A surface that mixes exposed hydrocarbon with charged groups poses a double problem: a binder must cover the greasy parts closely while finding partners for any charges it takes out of water. The largely helical site considered here, on a DUF3572 domain-containing protein from Alphaproteobacteria, offered such a mixture to an antibody Fv. All structures and binding effects below, however plausible, were computed and not measured.

Target: MKAEQAETIALQAIAYIGANEYALNALMSQSGMGPDDLRENLTDPAFLAGIMDFLLADEGNLLAFCEEINCQPELIVSARRALPGAENLWDG

Starting design: VH: EVQLVQSGAEVKKPGSSVKVSCKASGYTFTKSTINWVRQAPGQGLEWMGEIIVLVLVTFYAQKFQGRVTITADKSTSTAYMELSSLRSEDTAVYYCARAPQKKKDNYAMDYWGQGTTVTVSS VL: DIQMTQSPSSLSASVGDRVTITCRISENVGNRLAWYQQKPGKAPKLLIYAADKLADGVPSRFSGSGSGTDFTLTISSLQPEDFATYYCQHLVGDEFTFGQGTKLEIK

A model of the two together, with the target as the first chain:
């Protein structure tokens, strides 16, 4: 997967999380993220990788997002691998 | 040229809702936030909330939490603000305003709509 | 919640005067502070962003200073078109709160 495609998927994930008050609050509390981080970092691939990590950490959120954008979970894993820091995720 | 054009004046009854539109032109709509600011007669400016257009994430002032909904339609470059459970004290001019999403530390509202007068009376 | 206090609430001045308006904020906002001018019946106009940066098309007689909690808008030589209401706004966190305004009137 190309990095540009992975970034697009990560932006879609942020939109999904932002539409769900519980998910947005969980993201912000678990990551220590504030509103300014969302205002500033939407073009930062490392920030987008962190969003994908949040999504991948919860099967419920992952499957709901995949249903929203009509994709298989393997696409999300592929997108994460195209973003910074993927070499430390798992033995895969 | 950057423009924000708002929908026309509204007269509403208490307990109803109002939805104001803000059509943007002359720039890339998704590279901005849209803020909503109101001003009651003889009063100061009051920030209501914003939408980060690229991802449609919203933040609201605590005062309006639960009554305000901000949305945007990327295909029409239009933002909306809906205020529910209207009261007489919601009588105000409502502005939309753009903030560019280009630079850290610059969220200032550089272009404003013309304002929409909402009058809440029985 | 972040509290904002703008001083003075109103001010009378003559053309040619130097005018200073202050904005004090209960928390450190760095340089994330803007100043706006508003004339009756008109939308606000951005004057200063990032505490001290002049917005496009704004005359150089306007200047901003300060950082953190204390900010100042200065008009070095007041012109007839500068009689308006001025607002500061912080731009940090959950809410982008405005000061209560300073009405600048002709003496």
């Amino acid at each position: 997967m190309k990095a540009e495609q992975a970034e697009t998927i990560a932006l879609q994930a942020i939109a999904y999380i932002g539409a769900n008050e519980y998910a947005l609050n969980a993201l912000m509390s678990q990551s220590g993220m504030g509103p300014d981080d969302l205002r500033e970092n939407l073009t930062d691939p490392a920030f987008l990788a962190g969003i994908m990590d949040f999504l991948l950490a919860d099967e419920g959120n992952l499957l709901a997002f995949c249903e929203e954008i009509n994709c298989q979970p393997e696409l999300i894993v592929s997108a994460r691998r195209a973003l910074p820091g993927a070499e430390n995720l798992w033995d895969g | 040229e950057v423009q924000l054009v708002q929908s026309g004046a509204e007269v509403k009854k208490p307990g109803s809702s109002v939805k104001v539109s803000c059509k943007a032109s002359g720039y890339t709509f998704t590279k901005s936030t849209i803020n909503w600011v109101r001003q009651a007669p003889g009063q100061g400016l009051e920030w209501m909330g914003e939408i980060i257009v690229l991802v449609l994430v919203t933040f609201y002032a605590q005062k309006f939490q639960g009554r305000v909904t901000i949305t945007a339609d990327k295909s029409t470059s239009t933002a909306y603000m809906e205020l529910s459970s209207l009261r007489s004290e919601d009588t105000a001019v409502y502005y939309c305003a753009r903030a560019p999403q280009k630079k850290k530390d610059n969220y200032a509202m550089d272009y404003w709509g013309q304002g929409t007068t909402v009058t809440v009376s029985s | 919640d972040i509290q904002m206090t703008q001083s003075p609430s109103s001010l009378s001045a003559s053309v040619g005067d130097r005018v200073t308006i202050t904005c004090r904020i209960s928390e450190n906002v760095g340089n994330r502070l803007a100043w706006y001018q508003q004339k009756p019946g008109k939308a606000p106009k951005l004057l200063i962003y990032a505490a001290d940066k002049l917005a496009d098309g704004v005359p150089s007689r306007f200047s901003g200073s300060g950082s953190g909690t204390d900010f100042t808008l200065t008009i070095s030589s007041l012109q007839p078109e500068d009689f308006a209401t001025y607002y500061c706004q912080h731009l940090v966190g959950d809410e982008f709160t405005f000061g209560q305004g300073t009405k600048l009137e002709i003496k």

Each chain was numbered sequentially, and binder residues are marked heavy or light. Each round was compared with the reference, the best design up to that point.

At the start, heavy CDR-H2 lay against target L11, I14, M28, P35, L38 and L42. Target R39 paired with heavy E50, and target D36 and E40 with light R32.

## Round 1: heavy V57T + K104R

Heavy V57 grazed target I14, G18, L24 and L38, while heavy K104 rested against target E40. Once these replacements were made, the predicted interaction was undermined. Heavy T57 still only skimmed the surface, and heavy R104 found no lasting partner. A hydroxyl may have suited the nonpolar patch poorly, but the lost contact with target E40 could also have been responsible.

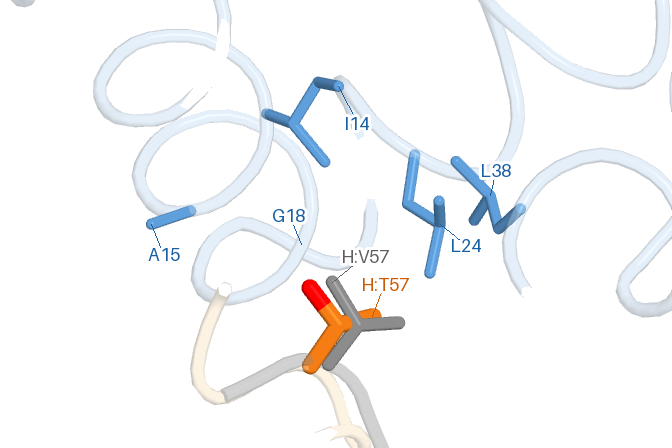
Heavy V57T near target I14, A15, G18, L24 and L38, with the old side chain gray, the new one orange and target residues blue. The close-ups each come from a single predicted structure, whose polar contacts are dashed; the description keeps to bonds found in a majority of the models.

## Round 2: heavy A99R

Heavy A99, in CDR-H3, had no persistent contact with the target. For A99R, the computed binding verdict was strongly favorable, and the variant became the reference. The contacts did not explain the gain: the arginine sat near the like charge of target R39, and heavy Y107 lost its interactions with target R39 and E40.

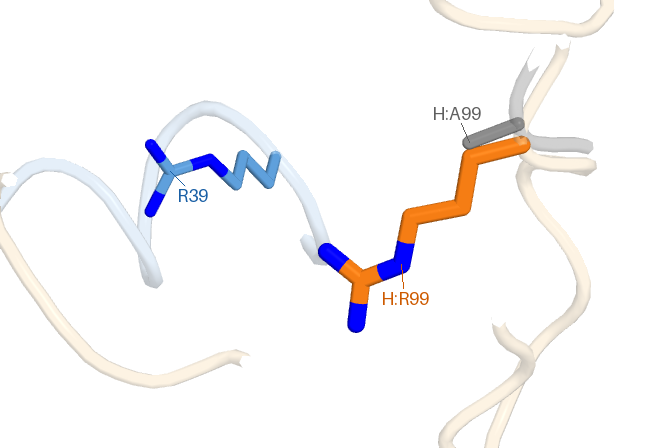
Heavy A99R beside target R39.

## Round 3: heavy V55A + light F96L

Heavy V55 nestled against target L11, I14 and L42, and light F96 lay against target R39. The replacements left the binder's predicted hold far looser. Heavy A55 reached only target I14. Light L96 still met target R39, as heavy Q101 now did too. Reduced hydrophobic burial or the missing aromatic face could have accounted for the loss.

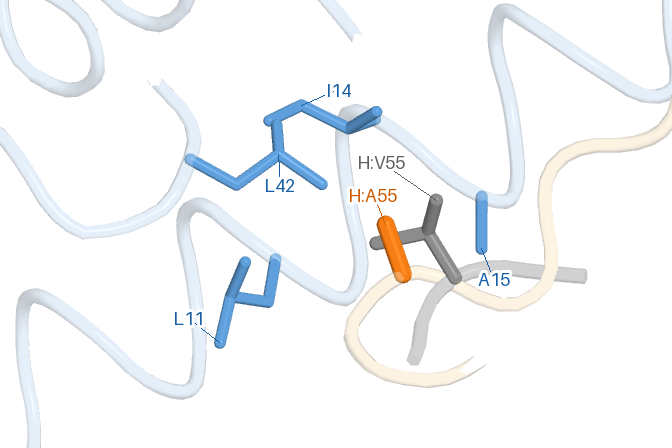
Heavy V55A among target L11, I14, A15 and L42.

## Round 4: heavy V55L + light F96D

The same valine on the hydrophobic patch and ring on target R39 were replaced differently. With these changes, the modelled interaction was severely undermined. No reliable bound arrangement emerged. Leucine may have fitted the valine's space badly, or aspartate, despite its complementary charge, may have been a poor substitute for a broad ring.

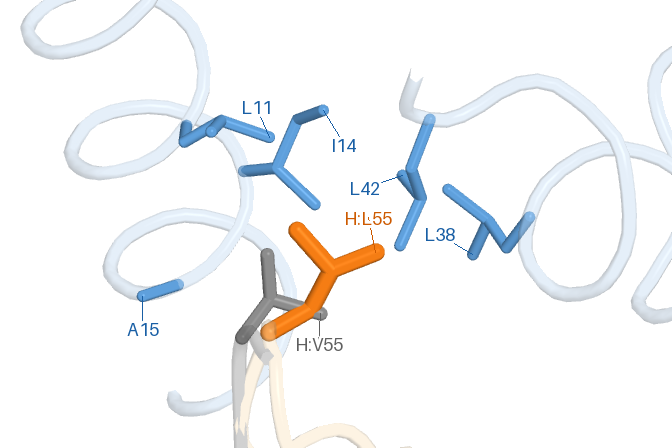
Heavy V55L, overlaid on the earlier design's pose, with target L11, I14, A15, L38 and L42.

## Round 5: heavy N106R + light G93P

Heavy N106 brushed target E40, and the backbone of light G93 hydrogen-bonded to target D36 and R39. The predicted verdict on this pair was unfavorable. Heavy R106 formed a salt bridge with target E40, but light R32 lost its own. Light P93 pressed against target P35 and D36 and retained only the hydrogen bond to R39, consistent with proline's lack of an amide hydrogen. The new bridge thus appeared to be an exchange, accompanied by a lost hydrogen bond.

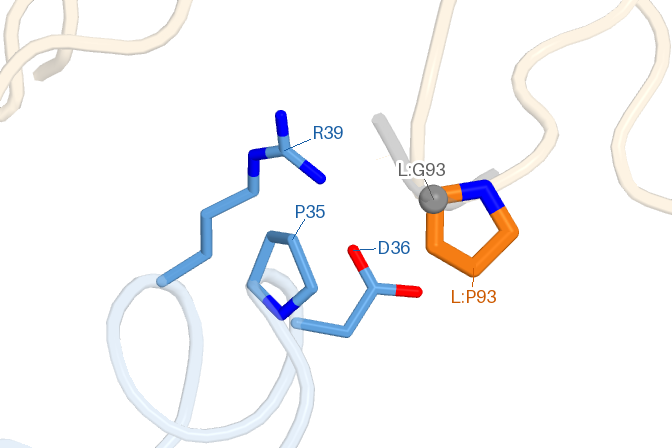
Light G93P with target P35, D36 and R39.

## Round 6: heavy L54F + light R32E

Heavy L54 touched target L11 and L42, while light R32 bridged to target D36 and E40. These replacements left the expected hold much looser, and the complex could not be modelled with confidence. Turning a positive charge negative beside acidic residues probably introduced repulsion, although the bulkier phenylalanine may have contributed.

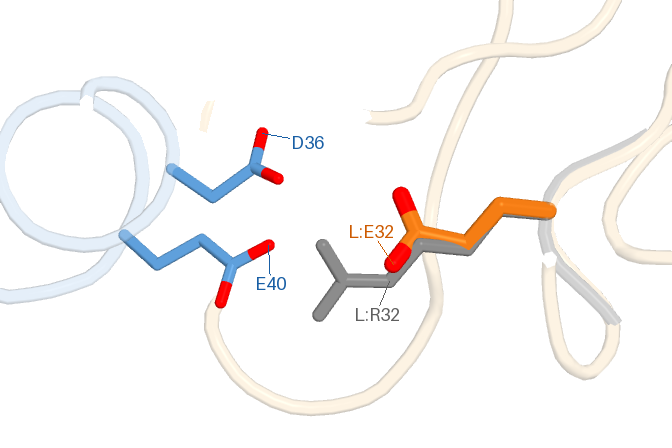
Light R32E, overlaid on the earlier design's pose, facing target D36 and E40.

## Round 7: light F96Y

Light F96, in CDR-L3, lay against target R39. Once its ring gained a hydroxyl, the predicted interaction was greatly undermined. Yet the tyrosine kept that contact and added a hydrogen bond to the arginine, against which heavy F59 now also rested. The contacts offered no clear explanation, and an extra hydrogen bond evidently guaranteed nothing.

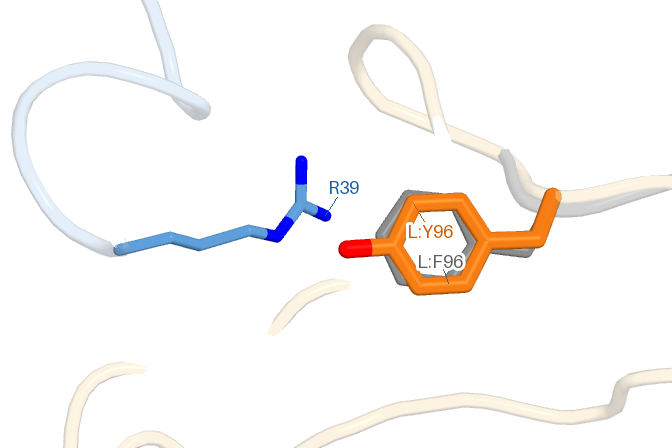
Light F96Y against target R39.

## Round 8: light G93T

Light G93 engaged target D36 and R39 through its backbone. Looking at G93T, the computed binding verdict was unfavorable. Threonine preserved those hydrogen bonds, so the cost presumably lay elsewhere. Glycine permits backbone angles and close approaches that other residues resist, which might also have mattered with proline.

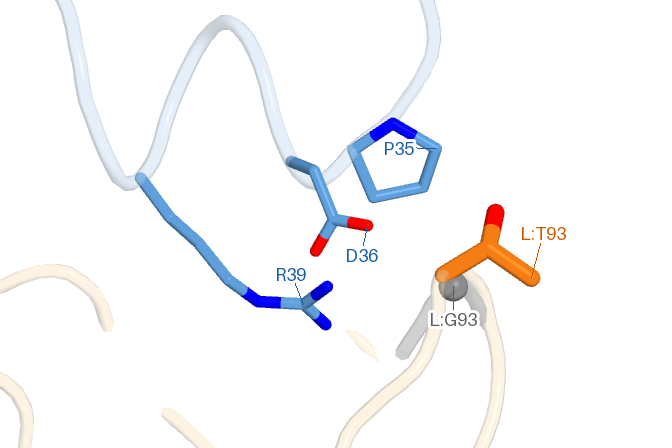
Light G93T with target P35, D36 and R39.

## Round 9: heavy E50D + K102R

Heavy E50 both lay against target R39 and formed a salt bridge with it, whereas heavy K102 had no regular partner. The replacements left the predicted hold tighter, and both were carried forward. Heavy D50 kept the bridge without the packing, heavy R102 remained unengaged, and light R32 lost its bridge to target D36. The shorter acid may have placed its charge better, but neither replacement was tested alone.

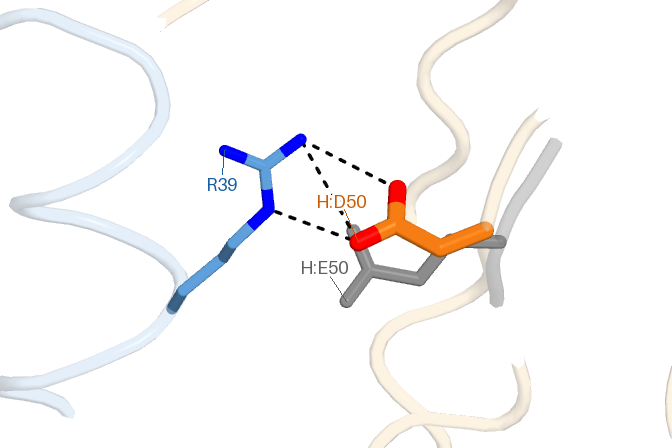
Heavy E50D beside target R39.

## Round 10: heavy I52L + F59L

Heavy I52 contacted target L38 and R39, and heavy F59 covered target M28, P35 and R39. Once both became leucine, the computed interaction was badly undermined, with no dependable placement on the target. Since both positions stayed hydrophobic, shape probably mattered: one had lost its branch near the backbone, the other its flat ring.

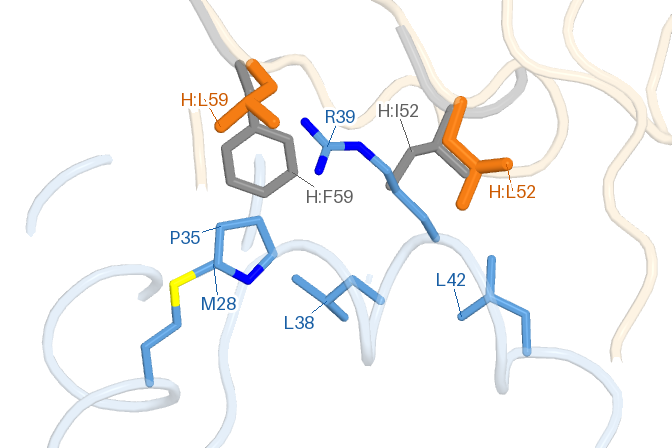
Heavy F59L and I52L, overlaid on the earlier design's pose, with target M28, P35, L38, R39 and L42.

## Round 11: light R32H + F96Y

Light R32 now bridged only to target E40, and light F96 still lay against target R39. For this pair, the predicted verdict was neutral, and the reference stood. Light H32 made no stable contact, while light Y96 stayed against target R39 and hydrogen-bonded to both it and target D36. Heavy R99 no longer sat close to target R39. The contrast with round 7 suggested that tyrosine's effect depended on its surroundings, here altered by light H32 and the round 9 replacements.

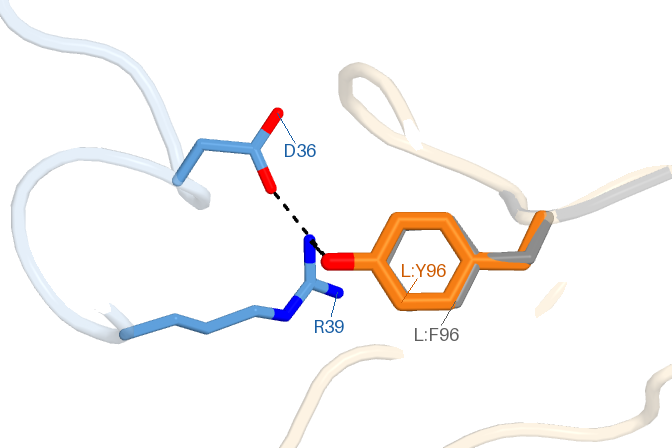
Light F96Y with target D36 and R39.

## Round 12: heavy F59L + light G93A

Heavy F59 spanned target M28, P35 and R39, while light G93 supplied backbone hydrogen bonds to target D36 and R39. The replacements left the modelled hold far looser, and no trustworthy complex was obtained. Either could have been responsible, since earlier variants lacking this ring or this glycine had also fared worse.

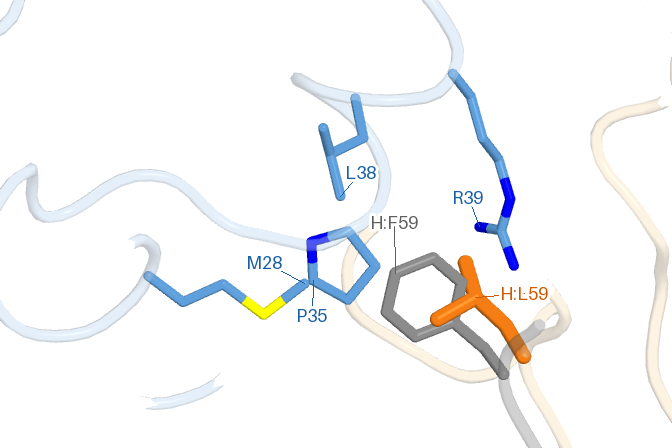
Heavy F59L near target M28, P35, L38 and R39.

## Round 13: light V29I

Light V29, in CDR-L1, made no sustained contact with the target. Once it became isoleucine, the predicted interaction was essentially preserved, and the reference was unchanged. The new side chain also stayed clear of the target, so its extra carbon probably had little to act on.

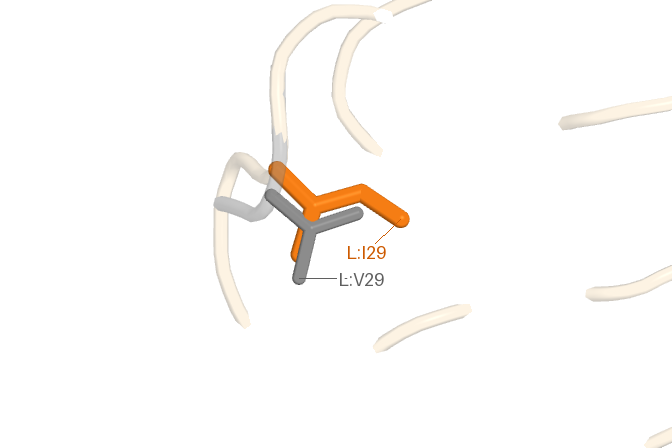
Light V29I, with no target residue near enough to draw.

## Round 14: heavy L54E + V57I

Heavy L54 rested on target L11 and L42, and heavy V57 only skimmed target I14, G18, L24 and L38. The computed verdict on these replacements was favorable, and both entered the reference. Heavy E54 kept the leucine's contacts, presumably through its methylene groups, while heavy I57 settled against target G18 and L24. Heavy V55 lost touch with target L11, as heavy F59 did with target M28. Isoleucine plausibly filled room left by the target's glycine, though its contribution was not isolated.

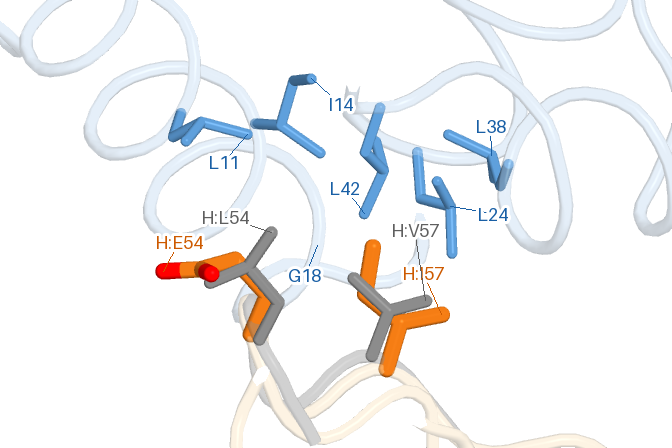
Heavy V57I and L54E with target L11, I14, G18, L24, L38 and L42.

## Round 15: heavy F59E

Heavy F59 now rested on target P35. F59E left the predicted hold much looser. Glutamate still touched the proline, heavy I57 gained contact with target L38, and light R32 recovered its bridge to target D36. These gains apparently could not offset exchanging a broad nonpolar ring for a charge, in keeping with the poor showing of both variants carrying leucine here.

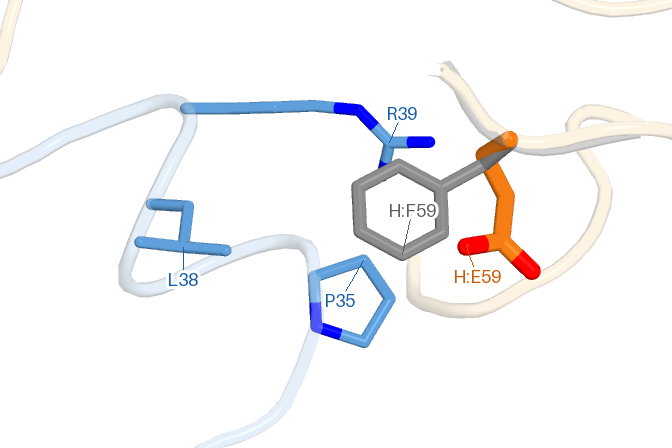
Heavy F59E with target P35, L38 and R39.

## Round 16: heavy Q101L

Heavy Q101 made only glancing contact with target R39, L42 and T43. Once it was replaced, the expected interaction was preserved at about the reference level, and leucine was not adopted. It merely grazed target R39 and L42, probably burying too little surface to matter.

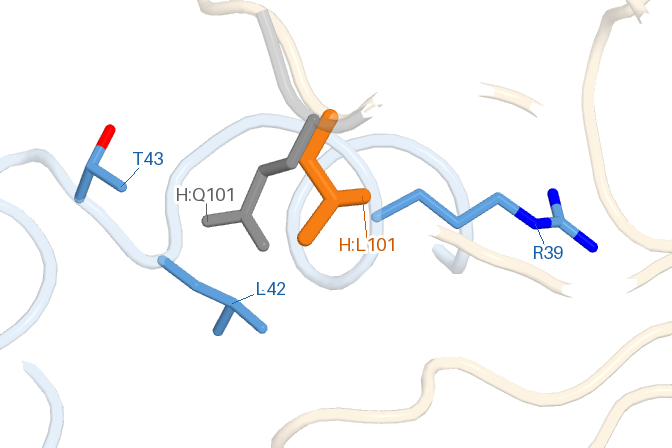
Heavy Q101L near target R39, L42 and T43.

## What the predictions favored

The best design came from round 14 and carried heavy E50D + L54E + V57I + A99R + K102R. It was predicted to bind far better than the start, with a confidently modelled interface.

Final design: VH: EVQLVQSGAEVKKPGSSVKVSCKASGYTFTKSTINWVRQAPGQGLEWMGDIIVEVLITFYAQKFQGRVTITADKSTSTAYMELSSLRSEDTAVYYCARRPQRKKDNYAMDYWGQGTTVTVSS VL: DIQMTQSPSSLSASVGDRVTITCRISENVGNRLAWYQQKPGKAPKLLIYAADKLADGVPSRFSGSGSGTDFTLTISSLQPEDFATYYCQHLVGDEFTFGQGTKLEIK

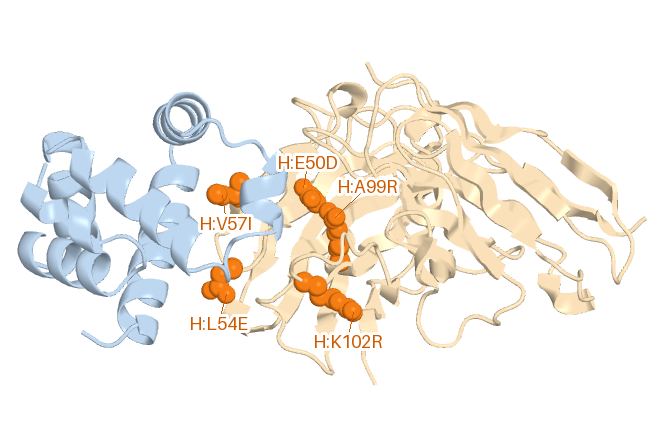
The final complex, with the target pale blue, the binder pale orange and side chains differing from the start as orange spheres.

On the nonpolar side, the predictions favored branched side chains in heavy CDR-H2: I52 against target L38 and R39, V55 against target I14, A15 and L42, and I57 against target G18 and L24. They also favored an aromatic heavy F59 over target P35, while heavy position 54 accommodated glutamate.

On the charged side, they favored surrounding target R39 with an acid at heavy 50, a ring at light 96 and the backbone of light G93, which also bonded to target D36. Arginine at heavy 99 gave the clearest single gain, and in the final model it joined light R32 in pairing with target E40, despite lying near target R39.

The choices to avoid were a charge at heavy 59 and a side chain at light 93. Evidence from paired replacements also argued against resizing heavy V55, placing leucine at heavy 52 or 59, or putting an acid at light 32 or 96. Tyrosine at light 96 was tolerated in only one of the settings tried.